A minibinder and its variants against a Sphingobacterium substrate-binding protein

We start with a minibinder of 65 residues and three helices. It sits on its target using the end of the first helix, the following loop and one face of the second helix, while the third helix reaches the target's C-terminal tail. The target is the iron complex transport system substrate-binding protein from Sphingobacterium.

Here is the target sequence: MIQLKHYTAIANELQESEPEKFELLEEEINIIIHKLKFIHIENRPMVEIVDLSNPTADPTYIEEISEIAGAQNNPLVKEPENTEILIFINDNPAFLGTLPDLLNDQYNDYKAVKNNNIFIVQKPEFAKHKEDFLLDTEIFAEIIQSKYFVYGHEGKHWIKFDL

And here is the starting design: MMSKEEIYKEIDKMGAYFTTKESTLQYLRYLVEENGADISEEEIEEHAEKAYQRYLEYKREREQQ

In silico complex, binder last:
């Protein structure tokens, strides 16, 4: 059982101030956890997250939502040969034009690149606002555990880069 | 500063990497705004749709290999 420090703090605050939002958050997060509870850790994907936002998000927040979303590992640790899913956090559209060269120059040895599992999170201020905890977790769940989650965020909050 | 022709050429190239029309629209609108290009919303929608259809054709060809 992962320790959900950020979730717990957010849920406790909402329970006092906005109980309807608390009920939604609790219900939806529990659905994600329940759907993934039968997936053994060794069968979850290895993920790397490259946060290119400025300022960067809190790494412990990113680690927590990625774990809820079904990643096997700490996605901020670089493991090129084992990384099955590569996620860039960058809301600047100019980034998209640079990505083919970036992948070739710096990420060409990544398993995720060889297997065409490259994703960009485009939501502004991703992982930076506690009120977006559910949305940010859904975005990661849709990318990391695509067999189990469809929220309709593709094309709006994240894209797949198809080499 | 990119011309209209250069913008369309760039979106035709980059559109092959995007899996949704929405992504192609987003990038095309960025290019139009960044370059101050005189391209109407109707032209933007029309060209993004064309680029997306080329992506779908490319994807079908890859799947038939």
């Amino acid at each position: 059982m992962i320790q959900l420090k950020h979730y717990t703090a957010i849920a406790n605050e909402l329970q006092e101030s906005e109980p309807e939002k608390f009920e939604l958050l609790e219900e939806e997060i529990n659905i994600i956890i329940h759907k993934l509870k039968f997936i053994h850790i060794e069968n979850r994907p290895m993920v790397e997250i490259v946060d290119l936002s400025n300022p960067t998000a809190d790494p412990t927040y990113i680690e927590e939502i990625s774990e809820i979303a079904g990643a096997q590992n700490n996605p901020l640790v670089k493991e090129p040969e084992n990384t099955e899913i590569l996620i860039f956090i960058n809301d600047n559209p100019a980034f998209l034009g640079t990505l083919p060269d970036l992948l070739n120059d710096q990420y060409n040895d990544y398993k995720a690149v060889k297997n065409n599992n490259i994703f960009i999170v485009q939501k502004p201020e991703f992982a930076k606002h506690k009120e977006d905890f559910l949305l940010d977790t859904e975005i990661f769940a849709e990318i990391i555990q695509s067999k189990y989650f469809v929220y309709g965020h593709e094309g709006k909050h994240w894209i797949k880069f198809d080499l | 500063m990119m011309s209209k022709e250069e913008i369309y050429k760039e979106i035709d190239k980059m559109g092959a990497y995007f899996t949704t029309k929405e992504s192609t629209l987003q990038y095309l609108r960025y290019l139009v705004e960044e370059n101050g290009a005189d391209i109407s919303e109707e032209e933007i929608e029309e060209h993004a749709e064309k680029a997306y259809q080329r992506y779908l054709e490319y994807k079908r060809e890859r799947e038939q290999q």

Every structure and outcome we discuss is computed, and none is measured by experiment.

The binder's Met14, Tyr17 and Phe18 cover a largely nonpolar patch, formed by Leu96, Gly97 and Pro100 on a target helix and Ile159 and Phe161 on a target strand. Around it, the binder makes polar contacts with the target's Gln122, Glu154 and Asp162. Each mutant is made from the best design so far, which we call the parent sequence.

With M14F+K21E, the binder may well bind the target less avidly, according to the prediction. Met14 normally lies against the target's Gly97, Pro100 and Phe161, while Lys21 has no steady partner. The mutant cannot be placed reliably, so we have no new contacts to inspect. A rigid ring may fit less well than flexible methionine, though the charge reversal could also matter.

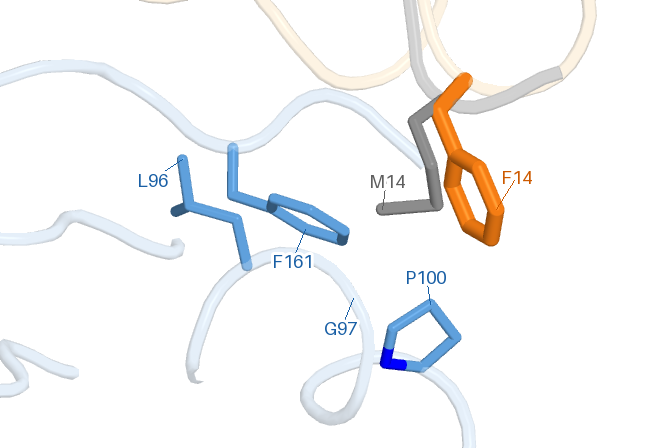
M14F is shown beside target Gly97, Pro100 and Phe161, with the old side chain gray, the new one orange and the target's residues blue. Dashes in these pictures mark polar contacts in a single prediction; the discussion ignores those that don't recur across predictions.

Carrying Q26N+Y27S+R62V, the binder is predicted to bind worse than the parent sequence. In the parent, Gln26 hydrogen-bonds to target Gln122, Tyr27 rests on target Leu96, and Arg62 forms a salt bridge with target Asp162. All three side chains get shorter, and no dependable binding position emerges, perhaps because they no longer reach their partners.

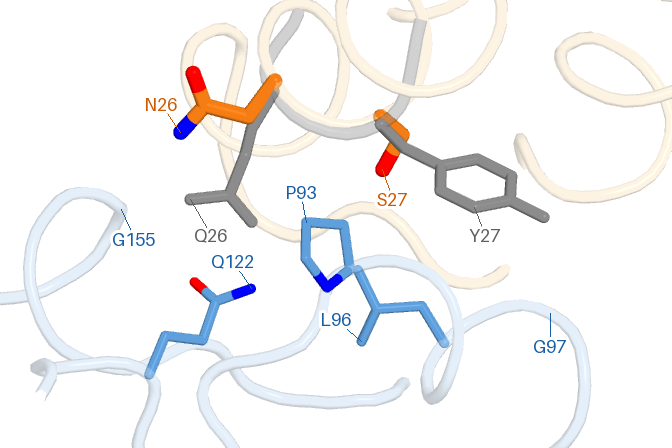
Q26N+Y27S is laid onto the parent's pose near target Leu96 and Gln122.

Versus the parent sequence, the Y17K+T20K mutant is probably the weaker binder in the model. Tyr17 nestles among the target's Pro100, Phe161 and Leu163, and Thr20 touches target Glu154. A lysine near that glutamate sounds attractive, but the mutant's placement is uncertain. Any charge attraction may be outweighed by losing the broad tyrosine ring.

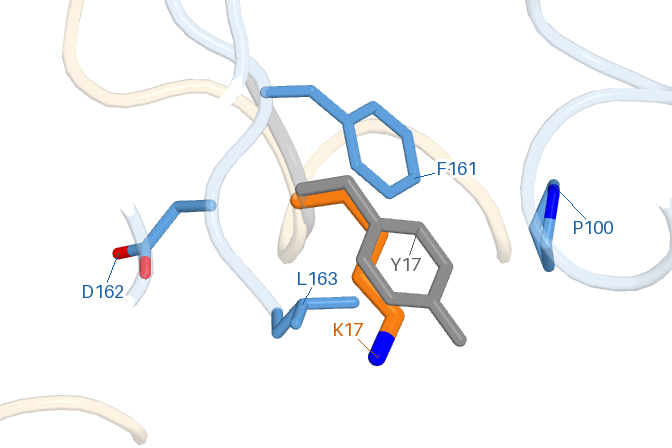
Y17K is shown with target Pro100, Phe161, Asp162 and Leu163.

With E22D+Y55F, the binder is expected to hold the target less tightly. Glu22 lies against target Gly155, and Tyr55 hydrogen-bonds to target Asp162. We remove just a methylene from one and a hydroxyl from the other, yet the complex becomes poorly defined. Shorter reach or the loss of a polar group could be responsible, and we cannot separate them.

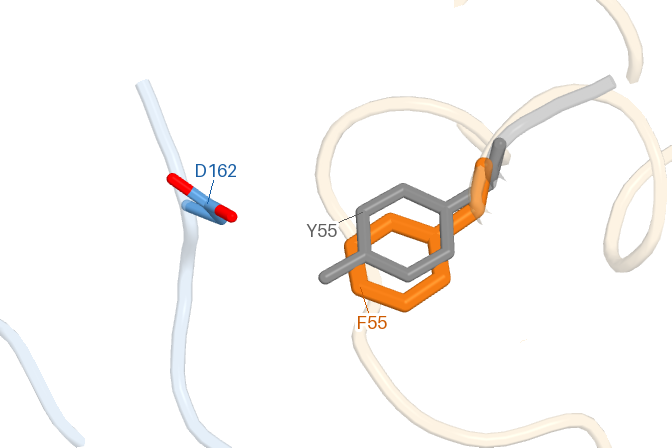
Y55F is shown next to target Asp162.

Carrying M14I+Q26M+Y27L, the binder is modelled as binding worse than the parent sequence. The original residues meet the target's nonpolar patch and Gln122, and we cannot tell where their replacements settle. All three new side chains are hydrophobic, which suggests that shape matters too: isoleucine branches close to the backbone, and leucine offers target Leu96 no flat ring.

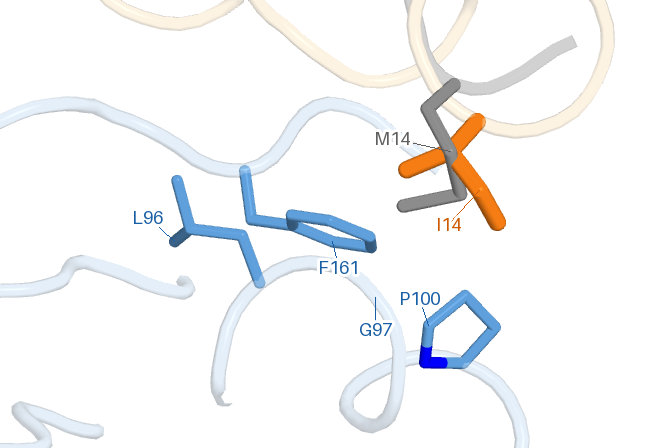
M14I is shown among target Leu96, Gly97, Pro100 and Phe161.

Against the parent sequence, M14T+Y17D is predicted to be the weaker binder. Met14 and Tyr17 share the target's Pro100 and Phe161, and both give way to small polar residues, leaving no clear binding arrangement. Nonpolar coverage is probably lost, and the new aspartate may also repel target Asp162.

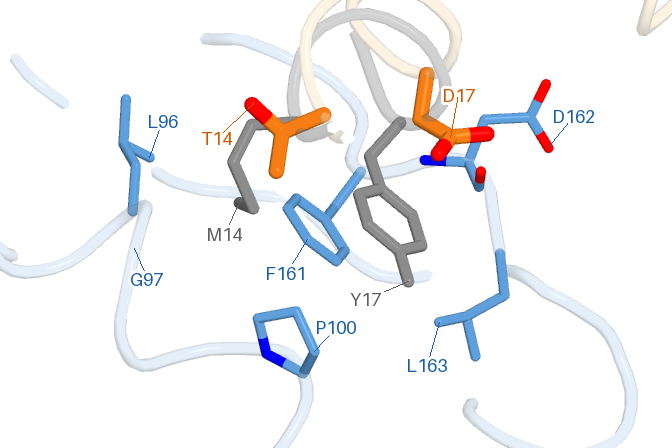
M14T+Y17D is overlaid on the parent's pose beside target Pro100, Phe161 and Asp162.

With M14F+T19V+Y30F, the computed binding may well be less avid. Thr19 hydrogen-bonds to target Glu154 and touches target Lys160 and Asp162, while Tyr30 covers target Pro93 and Ala94. Valine keeps threonine's shape but may suit those charged neighbours poorly. The mutant has no trustworthy placement, however, and phenylalanine at position 14 is again a suspect.

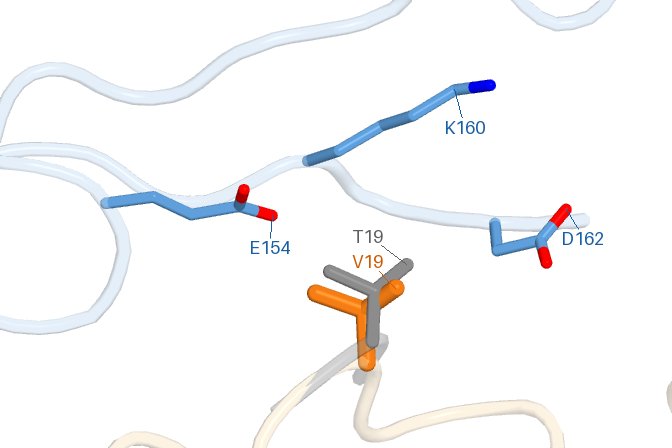
T19V is placed on the parent's pose among target Glu154, Lys160 and Asp162.

Carrying M14S+E22Y, the binder is expected to bind worse than the parent sequence. Serine is probably too small to cover target Pro100 and Phe161 as methionine does, and tyrosine adds bulk where Glu22 meets target Gly155. The model leaves the new contacts unresolved, so either change could contribute.

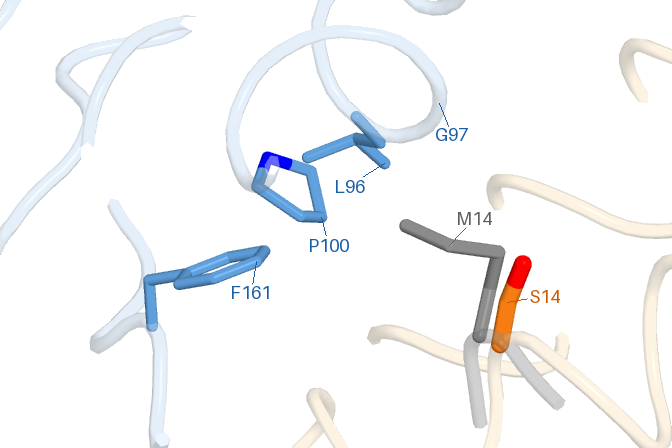
M14S is shown facing target Gly97, Pro100 and Phe161.

Compared with the parent sequence, Y17L+F18V+Y55I is probably weaker in predicted binding. Phe18 spans the target's helix and strand, touching Leu96, Ile159 and Phe161, while Tyr17 and Tyr55 engage the target's tail. With three rings exchanged for smaller aliphatic groups, the binder finds no convincing seat, plausibly because it fills too little of the surface.

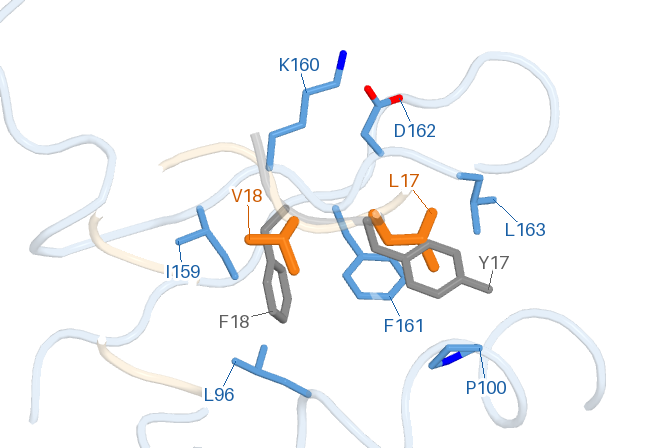
Y17L+F18V is laid onto the parent's pose near target Leu96, Pro100, Ile159 and Phe161.

With F18W+T19W, the model suggests that the binder grips the target less avidly. Phe18 occupies the nonpolar patch, and Thr19 sits against the target's Lys160 and Asp162. Two adjacent tryptophans may be more than this loop can accommodate, although without a reliable complex, crowding remains an inference.

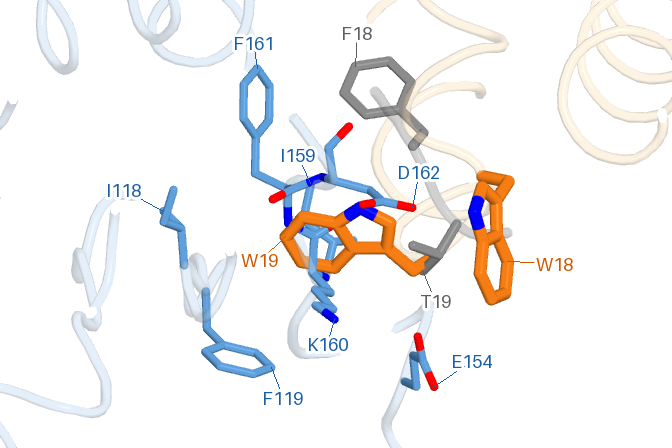
F18W+T19W is overlaid on the parent's pose by target Glu154, Ile159, Lys160 and Phe161.

Carrying M14Q+Y30R, the binder is computed to bind worse than the parent sequence. Met14 and Tyr30 each lean on a target proline, Pro100 and Pro93 respectively. The mutant's position is unsettled, but an amide and a charged group would both be costly to strip of water against such nonpolar surfaces.

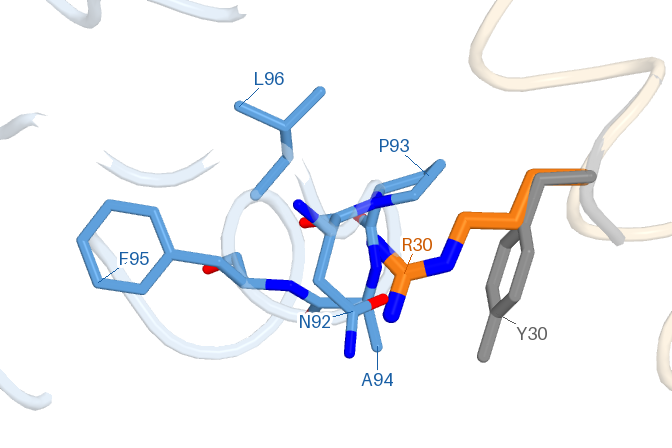
Y30R is placed on the parent's pose beside target Pro93 and Ala94.

Versus the parent sequence, Y17I+T20I is expected to be the weaker binder. Besides its ring contacts, Tyr17 makes a backbone-to-backbone hydrogen bond with target Asp162. Isoleucine could make that bond in principle, but the ring may help hold it in register. Position 20 also loses its hydroxyl near target Glu154. No firm placement emerges, and the starting design remains the parent.

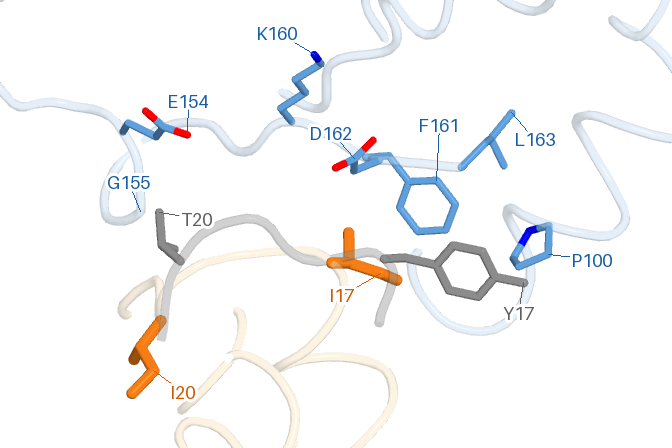
Y17I+T20I is laid onto the parent's pose with target Pro100, Glu154, Phe161 and Asp162.

With A16K+S23A, the binder may well bind the target more avidly, according to the prediction. Ala23 touches target Ile159 as serine did, and Lys16 only grazes target Asp162, as alanine did. Alanine favors a helix and suits a nonpolar neighbour, while lysine may add attraction to the acidic tail, so either could help. The gain comes even though Tyr55 loses its packing and Arg62 its salt bridge with target Asp162. Both changes enter the parent sequence.

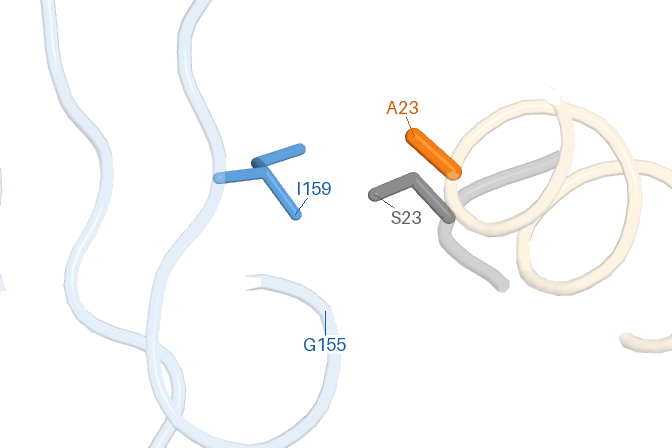
S23A is shown beside target Gly155 and Ile159.

Carrying Y17H+Y27S, the binder is predicted to bind far worse than this new parent sequence. Tyr17 contacts the target's Pro100, Phe161, Asp162 and Leu163, and Tyr27 covers target Leu96. Histidine is a smaller, more polar ring, and serine has no ring at all. The complex is no longer well defined, possibly because two parts of the patch are uncovered together.

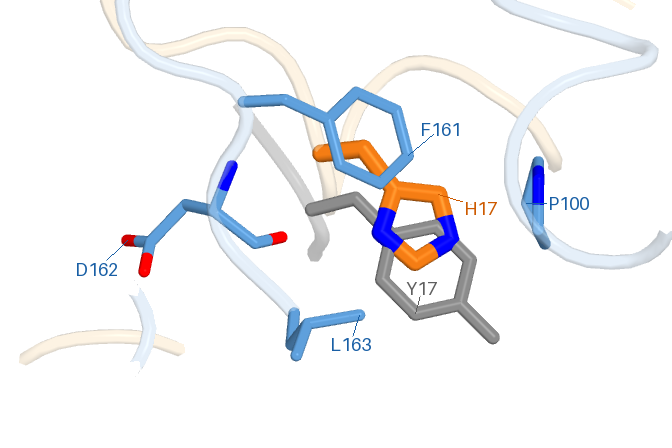
Y17H is shown among target Pro100, Phe161, Asp162 and Leu163.

Against the parent sequence, Y27S+Y30M is probably much the weaker binder in the model. These tyrosines lie one helical turn apart and together cover the target's Pro93, Ala94 and Leu96. The new contacts cannot be assigned. Every mutant containing Y27S has fared worse, which points toward a role for that ring, although the change never appears alone.

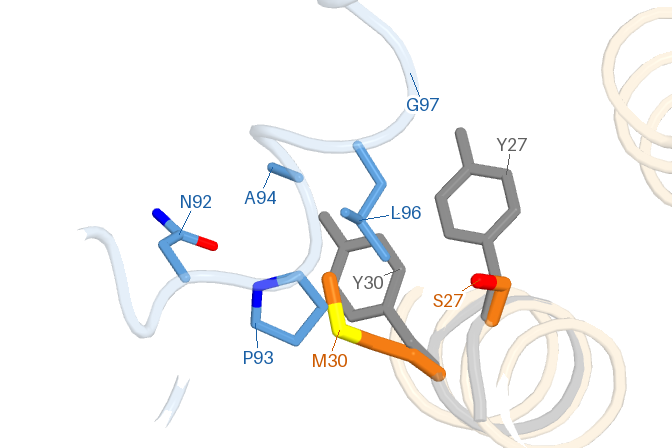
Y27S+Y30M is overlaid on the parent's pose near target Pro93, Ala94 and Leu96.

With Y30F+Y55H, the binder is expected to hold the target more tightly. Phe30 keeps the contacts with target Pro93 and Ala94, suggesting that the ring is enough there. His55, like the tyrosine before it, only brushes target Asp162. Elsewhere, the binder's Tyr58 now meets target Leu163 and Arg62 regains its salt bridge, so the third helix may sit more favorably. We carry both changes forward.

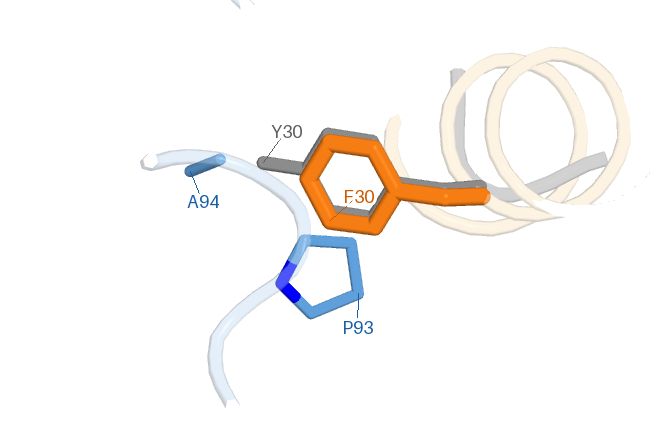
Y30F is shown against target Pro93 and Ala94.

Carrying L25K+Q26I+F30Y, the binder is predicted to bind better than the parent sequence. Ile26 trades the hydrogen bond to target Gln122 for packing against the same residue. Tyr30 returns with the same partners, and Tyr27 extends its contact to target Gly97. Lys25 has no steady contact, and may simply suit solvent better than leucine. Closer packing along the second helix is a plausible reason, but no single change can take the credit. All three are kept.

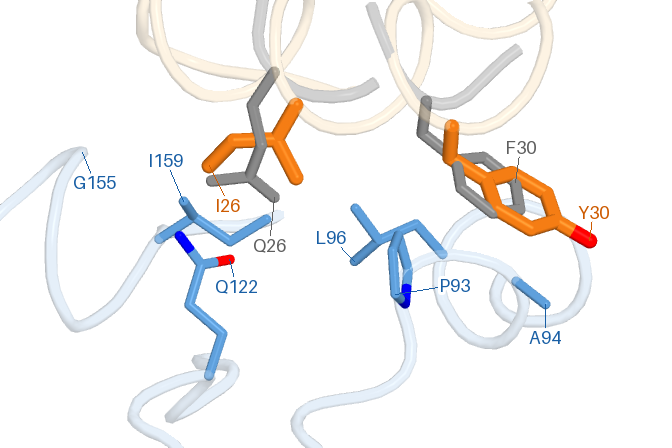
Q26I+F30Y is shown with target Pro93, Ala94 and Gln122.

That mutant is the best of the series, and its predicted binding is far better than that of the starting design, with a confidently modelled interface. Position 30 is back to tyrosine, so the net difference is A16K+S23A+L25K+Q26I+Y55H.

Here is its sequence: MMSKEEIYKEIDKMGKYFTTKEATKIYLRYLVEENGADISEEEIEEHAEKAYQRHLEYKREREQQ

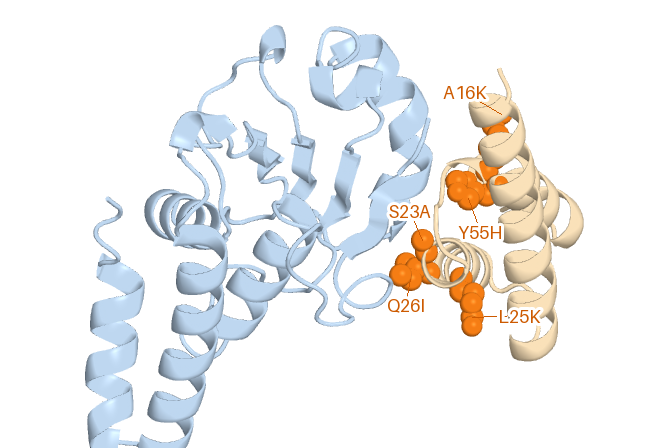
The whole final complex is shown with the target pale blue, the binder pale orange and the side chains that differ from the start as orange spheres.

So what does this target want from a binder? Because the changes always come in groups, our reading of each position is an inference. At the centre, the predictions favor flexible, nonpolar Met14 with aromatic Tyr17 and Phe18, all gathered around target Phe161, and a backbone hydrogen bond from Tyr17 to target Asp162. Beside them, they favor keeping small, polar Thr19 against target Lys160 and Asp162, and Glu22 against target Gly155.

Farther along the second helix, they favor a mostly nonpolar face: small Ala23 on target Ile159, Ile26 on target Gln122, Tyr27 over target Leu96 and Gly97, and either tyrosine or phenylalanine at position 30 over target Pro93 and Ala94. Histidine serves at position 55, where it ends up resting against target Asp162. Polar side-chain bonds at the edge look more negotiable, since the best design does without the original ones to target Gln122 and Glu154. The combinations to avoid, on these predictions, are those that replace Met14, crowd the loop with bulky residues, or exchange the rings at positions 17, 18, 27 and 30 for smaller, aliphatic or charged side chains.